# Minibinder variants against a heavy-metal-associated domain

The target was a heavy-metal-associated domain-containing protein from Bacillaceae.

Target sequence: METGLFHIPEMNSERDADKVRQVLHEVWGIRRTEVNVRTKEAYFSYDEQAASCQDFEQALADVGFTVQRVENNGGE

Starting binder: NKNKSFDEFFNLEQYKRFFNYFKRLYKKFKKKPKSKKAKKLLKKFKKLLIKLAKVIKKYPANYKISPAIIKILRKIYKEIQRIVRRLRKLQKQQ

Predicted starting complex, target first:
């Protein structure tokens, strides 16, 4: 079980946050998400044998979000 | 109500969401100009999606997936994920 943390500058509303949650939950390996519009952050846990942090980043980028990895979890 | 726990929805509907996402990716990659290597990967991707569909269609929507079936699904999804990563690399998105 690994965690990831993304900063998403374009997440300005709860509607954007709902979309972010929806996209993260479509990627195989996702476990749990916590999305905060106020801080513009998406925290998530995932099965590292199924997915990598890049898989979630790419899924969000595919729908038009700019994604910045935060901390050590985003070292790639 | 803002978050969804997989532990609470350990059933076939969650795997259908993963399946639908990969179907959308397959269509996206198929639309673009393709090298010989990308064409081979797309053929394998399609075969794995068909295999996955057969497993998913075998059970009712409310079925709680057994550990044995989860193992089969994970093996197929793992191979699909590897193909997706290779297709993304061929498109030079890195």
């Amino acid at each position: 079980m690994e965690t990831g943390l993304f900063h998403i500058p374009e997440m300005n509303s709860e509607r954007d946050a709902d979309k972010v949650r929806q996209v993260l939950h479509e990627v195989w390996g996702i476990r749990r998400t916590e999305v905060n519009v106020r801080t513009k952050e998406a925290y998530f846990s995932y099965d590292e044998q199924a997915a990598s942090c890049q898989d979630f980043e790419q899924a969000l980028a595919d729908v038009g979000f700019t994604v910045q990895r935060v901390e050590n979890n985003g070292g790639e | 109500n803002k978050n969804k726990s997989f532990d609470e929805f350990f059933n076939l509907e969650q795997y259908k969401r993963f399946f639908n996402y990969f179907k959308r990716l397959y269509k996206k990659f198929k639309k673009k100009p393709k090298s010989k290597k990308a064409k081979k990967l797309l053929k394998k991707f399609k075969k794995l999606l068909i295999k996955l569909a057969k497993v998913i269609k075998k059970y009712p929507a409310n079925y709680k997936i057994s550990p044995a079936i989860i193992k089969i699904l994970r093996k197929i999804y793992k191979e699909i994920q590897r193909i997706v990563r290779r297709l993304r690399k061929l498109q030079k998105q890195q």

All structures and binding effects described here were computed, not measured.

## Helices 2 and 4

With lysine in place of Tyr21, methionine in place of Arg85 and threonine in place of Gln94, the binder was predicted to hold the target far less firmly. Tyr21, on helix 2, had rested against target Glu26, Val27 and Ala59, and Arg85, on helix 4, had formed a salt bridge with target Asp55. Gln94 had no lasting contact. The variant could not be placed reliably, perhaps because it gave up both an aromatic surface and a charge pair. The starting design remained the current lead.

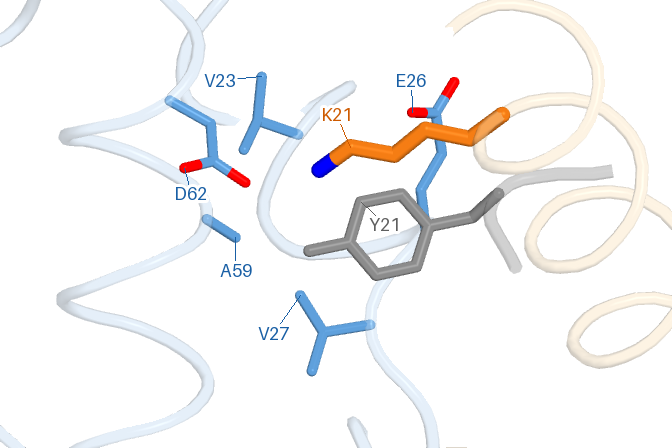
Lysine in place of Tyr21 near target Glu26, Val27 and Ala59, with the old side chain gray, the new one orange and target residues blue. Throughout, dashed lines are the polar contacts of just the one model drawn; some don't hold up in repeat predictions, and the text doesn't count them.

Lysine in place of Arg74, with phenylalanine in place of Tyr77, was likely a setback for binding. Both helix 4 positions still touched target Trp28, but the salt bridge from position 74 to target Asp47 disappeared, as did a hydrogen bond from binder Gln81 to the backbone of target Ala50. Either loss may have contributed, and neither substitution was kept.

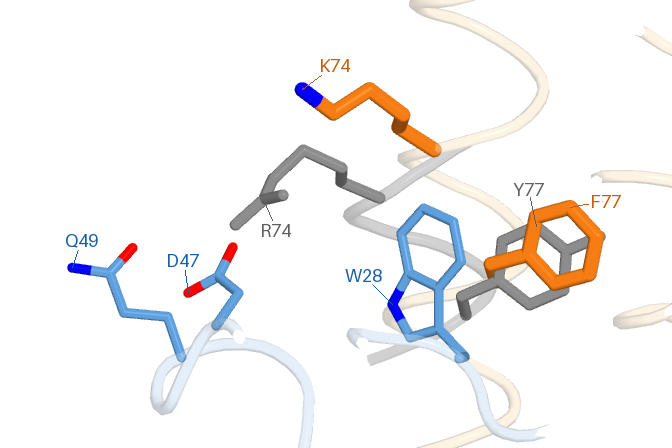
Lysine in place of Arg74 and phenylalanine in place of Tyr77, near target Trp28, Asp47 and Gln49.

With asparagine in place of Phe18 and methionine in place of Gln81, predicted binding went down. Phe18, on helix 2, had covered target Glu26, Val27, Trp28 and Ile30, while Gln81 had hydrogen-bonded to target Asp55 and the Ala50 backbone. Methionine cannot replace those bonds, but no dependable model of the complex emerged to show which change mattered. The lead was unchanged.

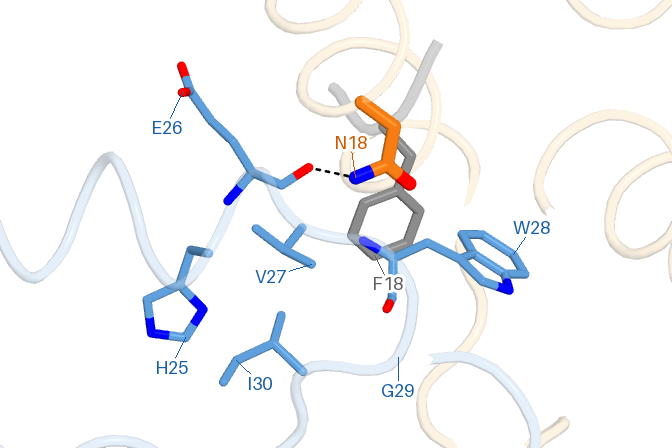
Asparagine in place of Phe18, beside target residues His25 to Ile30.

In the variant with serine in place of Phe18, alanine in place of Ser66 and phenylalanine in place of Tyr77, predicted recognition of the target was better. Ser18 traded broad packing for hydrogen bonds to the backbone of target Glu26 and Trp28, and binder Arg17 gained one to the backbone of target His25. A small side chain may have let helix 2 settle against this stretch. Phe77 still met target Trp28, loop position 66 stayed off the interface, and binder Gln81 lost its bond to target Ala50. All three substitutions entered the current lead, their separate effects unresolved.

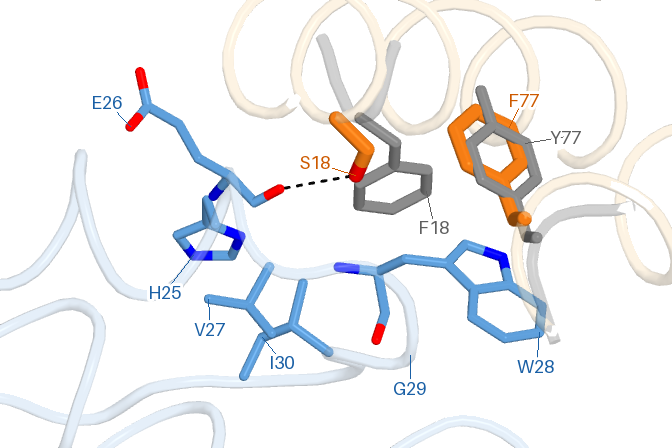
Serine in place of Phe18 and phenylalanine in place of Tyr77, beside target residues His25 to Ile30.

## Around target Trp28 and Asp62

The binder with alanine in place of Val55 and tyrosine in place of Phe77 was predicted to fall far short of the current lead, and was dropped. Its position on the target was uncertain. Val55, on helix 3, had made no regular target contact, and tyrosine at 77 had lain against target Trp28 in the starting design, so the contacts offered little explanation.

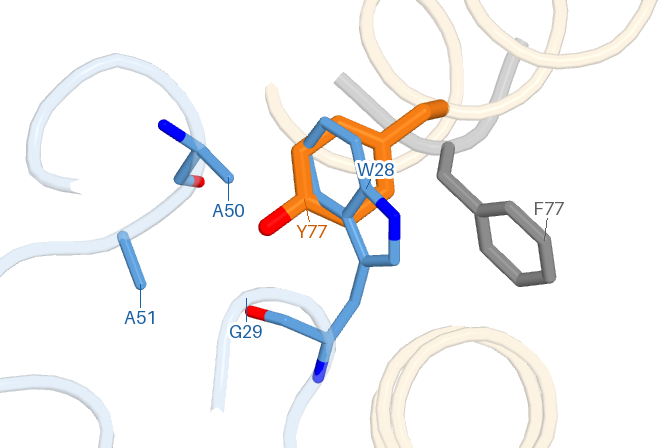
Tyrosine in place of Phe77, overlaid on the lead's pose near target Trp28, Gly29 and Ala50.

With phenylalanine in place of Tyr15, lysine in place of Arg74 and alanine in place of Lys78, the binder was expected to hold the target much less firmly. All three original side chains had touched target Trp28, Tyr15 from helix 2 and the others from helix 4. Altering so much of the indole ring's surroundings may explain why no convincing pose was found. The lead stood.

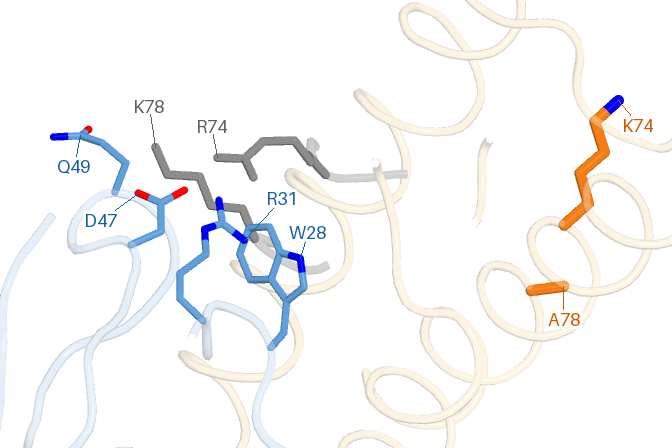
Lysine in place of Arg74 and alanine in place of Lys78, overlaid on the lead's pose near target Trp28, Arg31 and Asp47.

Tyrosine in place of Lys78, with methionine in place of Arg88, was likely a large setback for binding. Lys78 had bordered target Trp28, and Arg88, farther along helix 4, had leaned on target Gln58 and paired with Asp62. Neutral methionine cannot form that salt bridge, and tyrosine may have crowded the tryptophan. The discarded variant gave no trustworthy pose to check either idea.

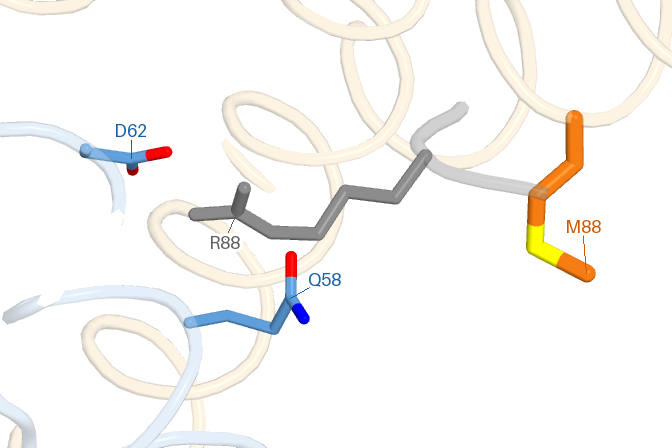
Methionine in place of Arg88, overlaid on the lead's pose near target Gln58 and Asp62.

With valine in place of Tyr15 and tyrosine in place of Arg74, predicted binding fell sharply, and the lead was retained. Both original residues had flanked target Trp28. The substitution at 74 removed a positive charge near target Arg31, yet the binder found no well-defined placement. Short, branched valine and a rigid ring may have fitted the tryptophan poorly.

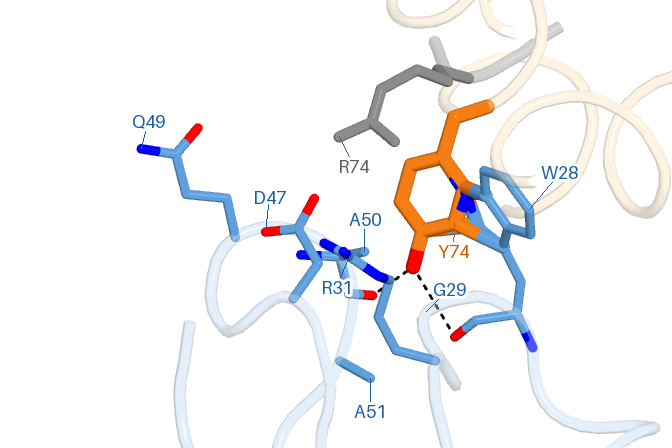
Tyrosine in place of Arg74, near target Trp28, Arg31 and Asp47.

In the variant with tyrosine in place of Leu25 and glutamine in place of Arg74, predicted recognition was much poorer. Leu25, on helix 2, had only grazed target Asp62, whereas tyrosine packed against it and added a hydrogen bond. Gln74 still touched target Trp28, without setting a like charge near Arg31. These seemingly helpful changes did not explain the result, and neither was kept.

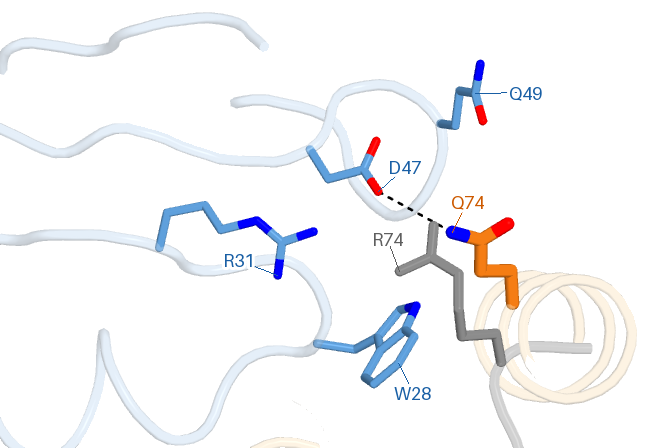
Glutamine in place of Arg74, near target Trp28, Arg31 and Asp47.

## The target's loop backbone

The binder with lysine in place of Ala61 and asparagine in place of Gln81 was predicted to outbind the current lead, and replaced it. Gln81 had hydrogen-bonded to target Asp55. The shorter asparagine instead bonded to the backbone of target Trp28 and Ala50, bridging two loops. Binder Lys78 gained packing and a backbone hydrogen bond at target Gln49, and binder Tyr21 gained contact with target Val27, although Ser18 lost its bond to target Trp28. Loop position 61 stayed off the interface, making Asn81 the likelier, though unproven, cause.

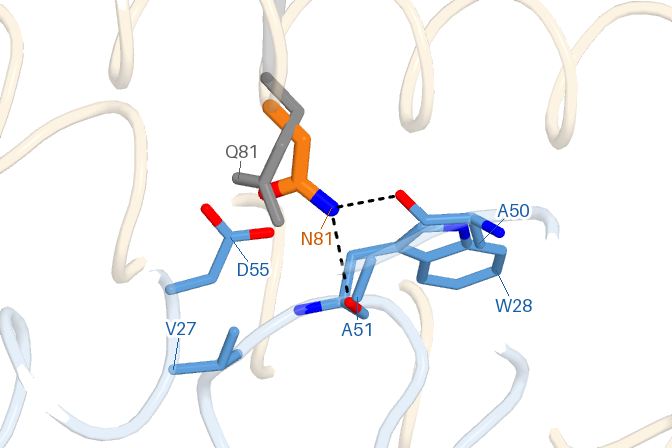
Asparagine in place of Gln81, among target Trp28, Ala50 and Asp55.

With methionine in place of Gln14 and asparagine in place of Arg17, the modelled binder held the target far less firmly. On helix 2, Gln14 had lain against target Trp28, and Arg17 had reached the backbone of target His25. Neither replacement kept a stable contact, suggesting that this end of the helix relied on long polar side chains. The lead stayed as it was.

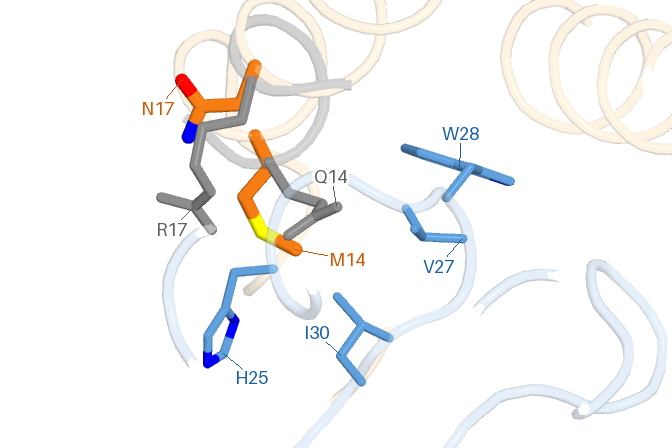
Methionine in place of Gln14 and asparagine in place of Arg17, near target His25, Trp28 and Ile30.

Tryptophan in place of Phe9, with phenylalanine in place of Asn81, was likely a major setback for binding. Position 9, on helix 1, lost contact with target Arg31. Phe81 rested on target Val27 and Asp55 but could not make asparagine's hydrogen bonds, and binder Tyr21, Phe22 and Arg85 each lost packing. Restored bonds from binder Ser18 to target Trp28 and from binder Arg74 to target Asp47 apparently did not compensate. The variant was set aside.

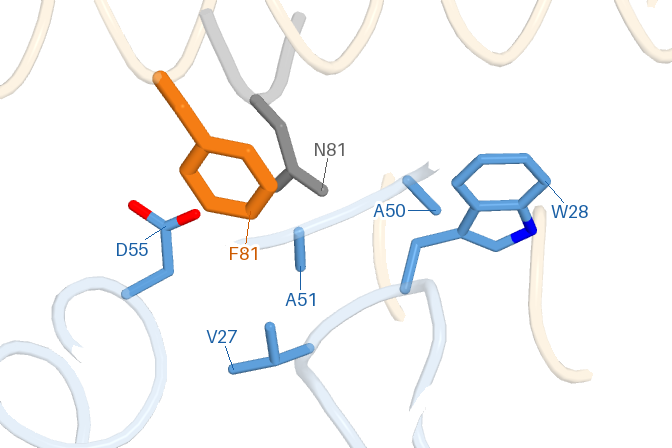
Phenylalanine in place of Asn81, among target Val27, Trp28, Ala50 and Asp55.

With aspartate in place of Ser18 and valine in place of Leu25, computed binding dropped steeply, leaving the lead unchanged. Ser18 had hydrogen-bonded to the backbone of target Glu26, while Leu25 had only brushed target Asp62. No reliable pose emerged. Aspartate lacks serine's donor hydroxyl and may have been repelled by the nearby glutamate.

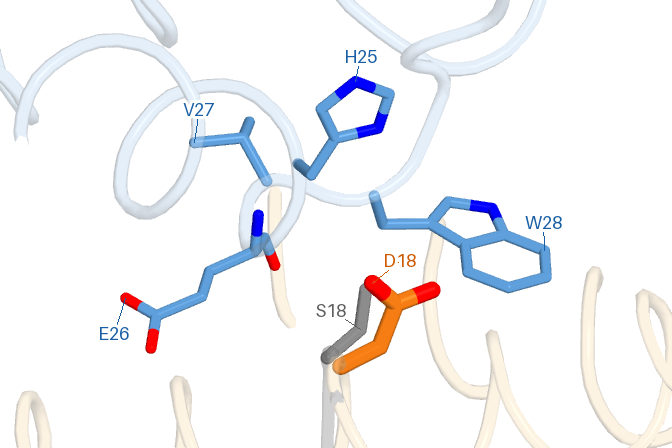
Aspartate in place of Ser18, overlaid on the lead's pose beside target residues His25 to Trp28.

## The target-facing side of helix 4

In the variant with leucine in place of Phe77 and alanine in place of Lys78, predicted recognition was better, and it became the current lead. Leu77 kept the contact with target Trp28. Ala78 still touched target Ala50 but gave up lysine's packing and hydrogen bond at target Gln49, and binder Arg85 stopped packing against target Asp55. These losses did not explain the gain, though a small, helix-favoring alanine may have sat more easily against the loop.

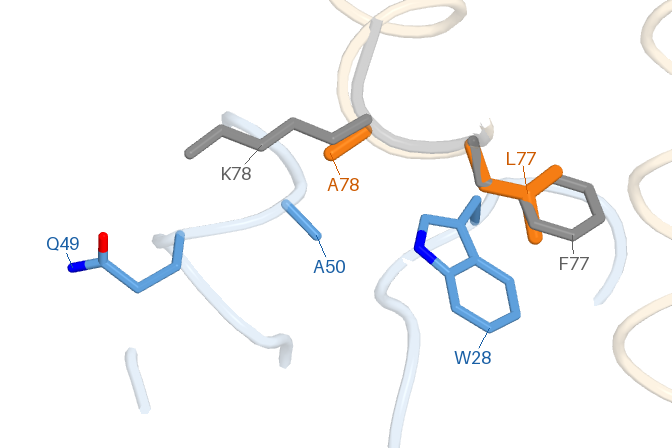
Leucine in place of Phe77 and alanine in place of Lys78, near target Trp28, Gln49 and Ala50.

The binder with isoleucine in place of Lys2 and phenylalanine in place of Leu77 was predicted to roughly match the current lead, which was kept. Position 2, in a loop, stayed off the interface. Phenylalanine met target Trp28 as leucine had, and binder Arg85 regained its packing against target Asp55.

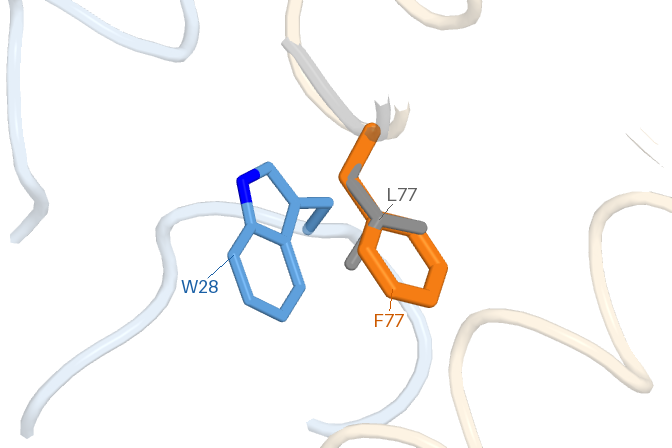
Phenylalanine in place of Leu77, beside target Trp28.

With phenylalanine in place of Leu77 and alanine in place of Leu90, the binder was expected to hold the target about as firmly, so the lead stood. Position 90 had no persistent target contact, and Phe77 and Arg85 behaved as in the previous variant. The two ties suggested that either hydrophobic residue suited position 77, and that the earlier gain owed more to Ala78.

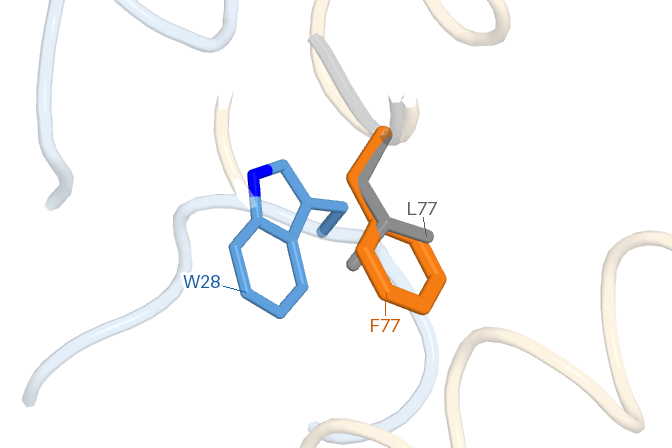
Phenylalanine in place of Leu77, next to target Trp28.

Alanine in place of Pro60, with lysine in place of Arg74, was likely a severe setback for binding, and was not adopted. The variant could not be placed with confidence. Lysine keeps the charge but lacks arginine's flat guanidinium group, which may have suited the contact with target Trp28. Pro60 lay off the interface but could have shaped its loop.

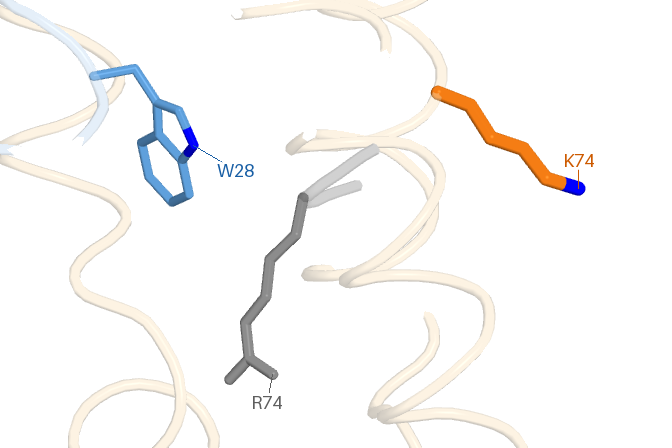
Lysine in place of Arg74, overlaid on the lead's pose beside target Trp28.

With lysine in place of Tyr15, serine in place of Asn81 and tryptophan in place of Arg85, predicted binding went down sharply, and the lead was retained. Tyr15 had flanked target Trp28, Asn81 had bridged the target's loops, and Arg85 had engaged target Ser52, Gln54 and Asp55. Serine was probably too short for the bridge, and tryptophan could not supply a salt bridge, but no credible pose was available to confirm this.

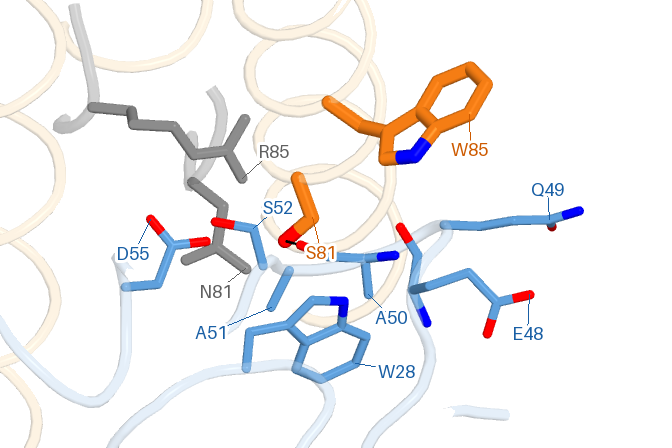
Serine in place of Asn81 and tryptophan in place of Arg85, overlaid on the lead's pose near target Trp28, Ala50, Ser52 and Asp55.

## What the predictions favor at this site

The best design carried Ser18, Lys61, Ala66, Leu77, Ala78 and Asn81. It had a confidently modelled interface and was predicted to bind far better than the starting design.

Final binder: NKNKSFDEFFNLEQYKRSFNYFKRLYKKFKKKPKSKKAKKLLKKFKKLLIKLAKVIKKYPKNYKIAPAIIKILRKILAEINRIVRRLRKLQKQQ

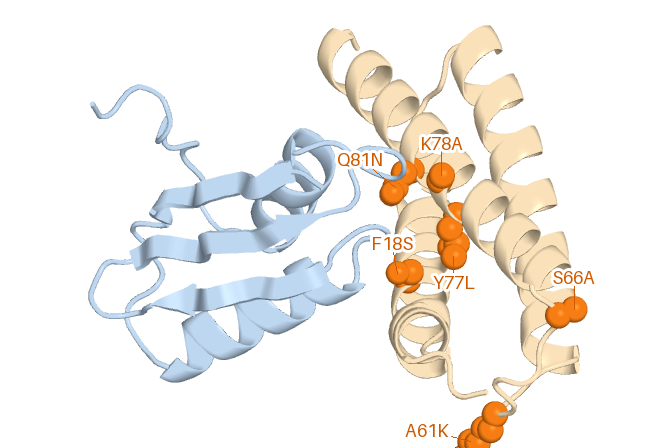
The final complex, with the target pale blue, the binder pale orange and side chains that differ from the start shown as orange spheres.

The predictions favored enclosing target Trp28 between helices 2 and 4, using binder Gln14, Tyr15, Ser18, Phe22, Arg74 and either leucine or phenylalanine at 77. They also favored polar side chains sized to reach the target's backbone: Gln14 to target Ile30, Arg17 to target His25, Ser18 to target Glu26, and Asn81 to target Trp28 and Ala50. A small residue at 78 appeared to suit target Ala50, and binder Tyr21 covered target Glu26 and Val27. Binder Arg24, Arg85 and Arg88 supplied positive partners for target Glu26, Asp55 and Asp62, respectively.

The predictions argued against replacing Tyr15 or Arg74, even conservatively, and against removing the charge at 85 or 88. Asparagine or aspartate at 18 and methionine, phenylalanine or serine at 81 also fared poorly. Every variant combined substitutions, so these preferences were inferred from groups of changes.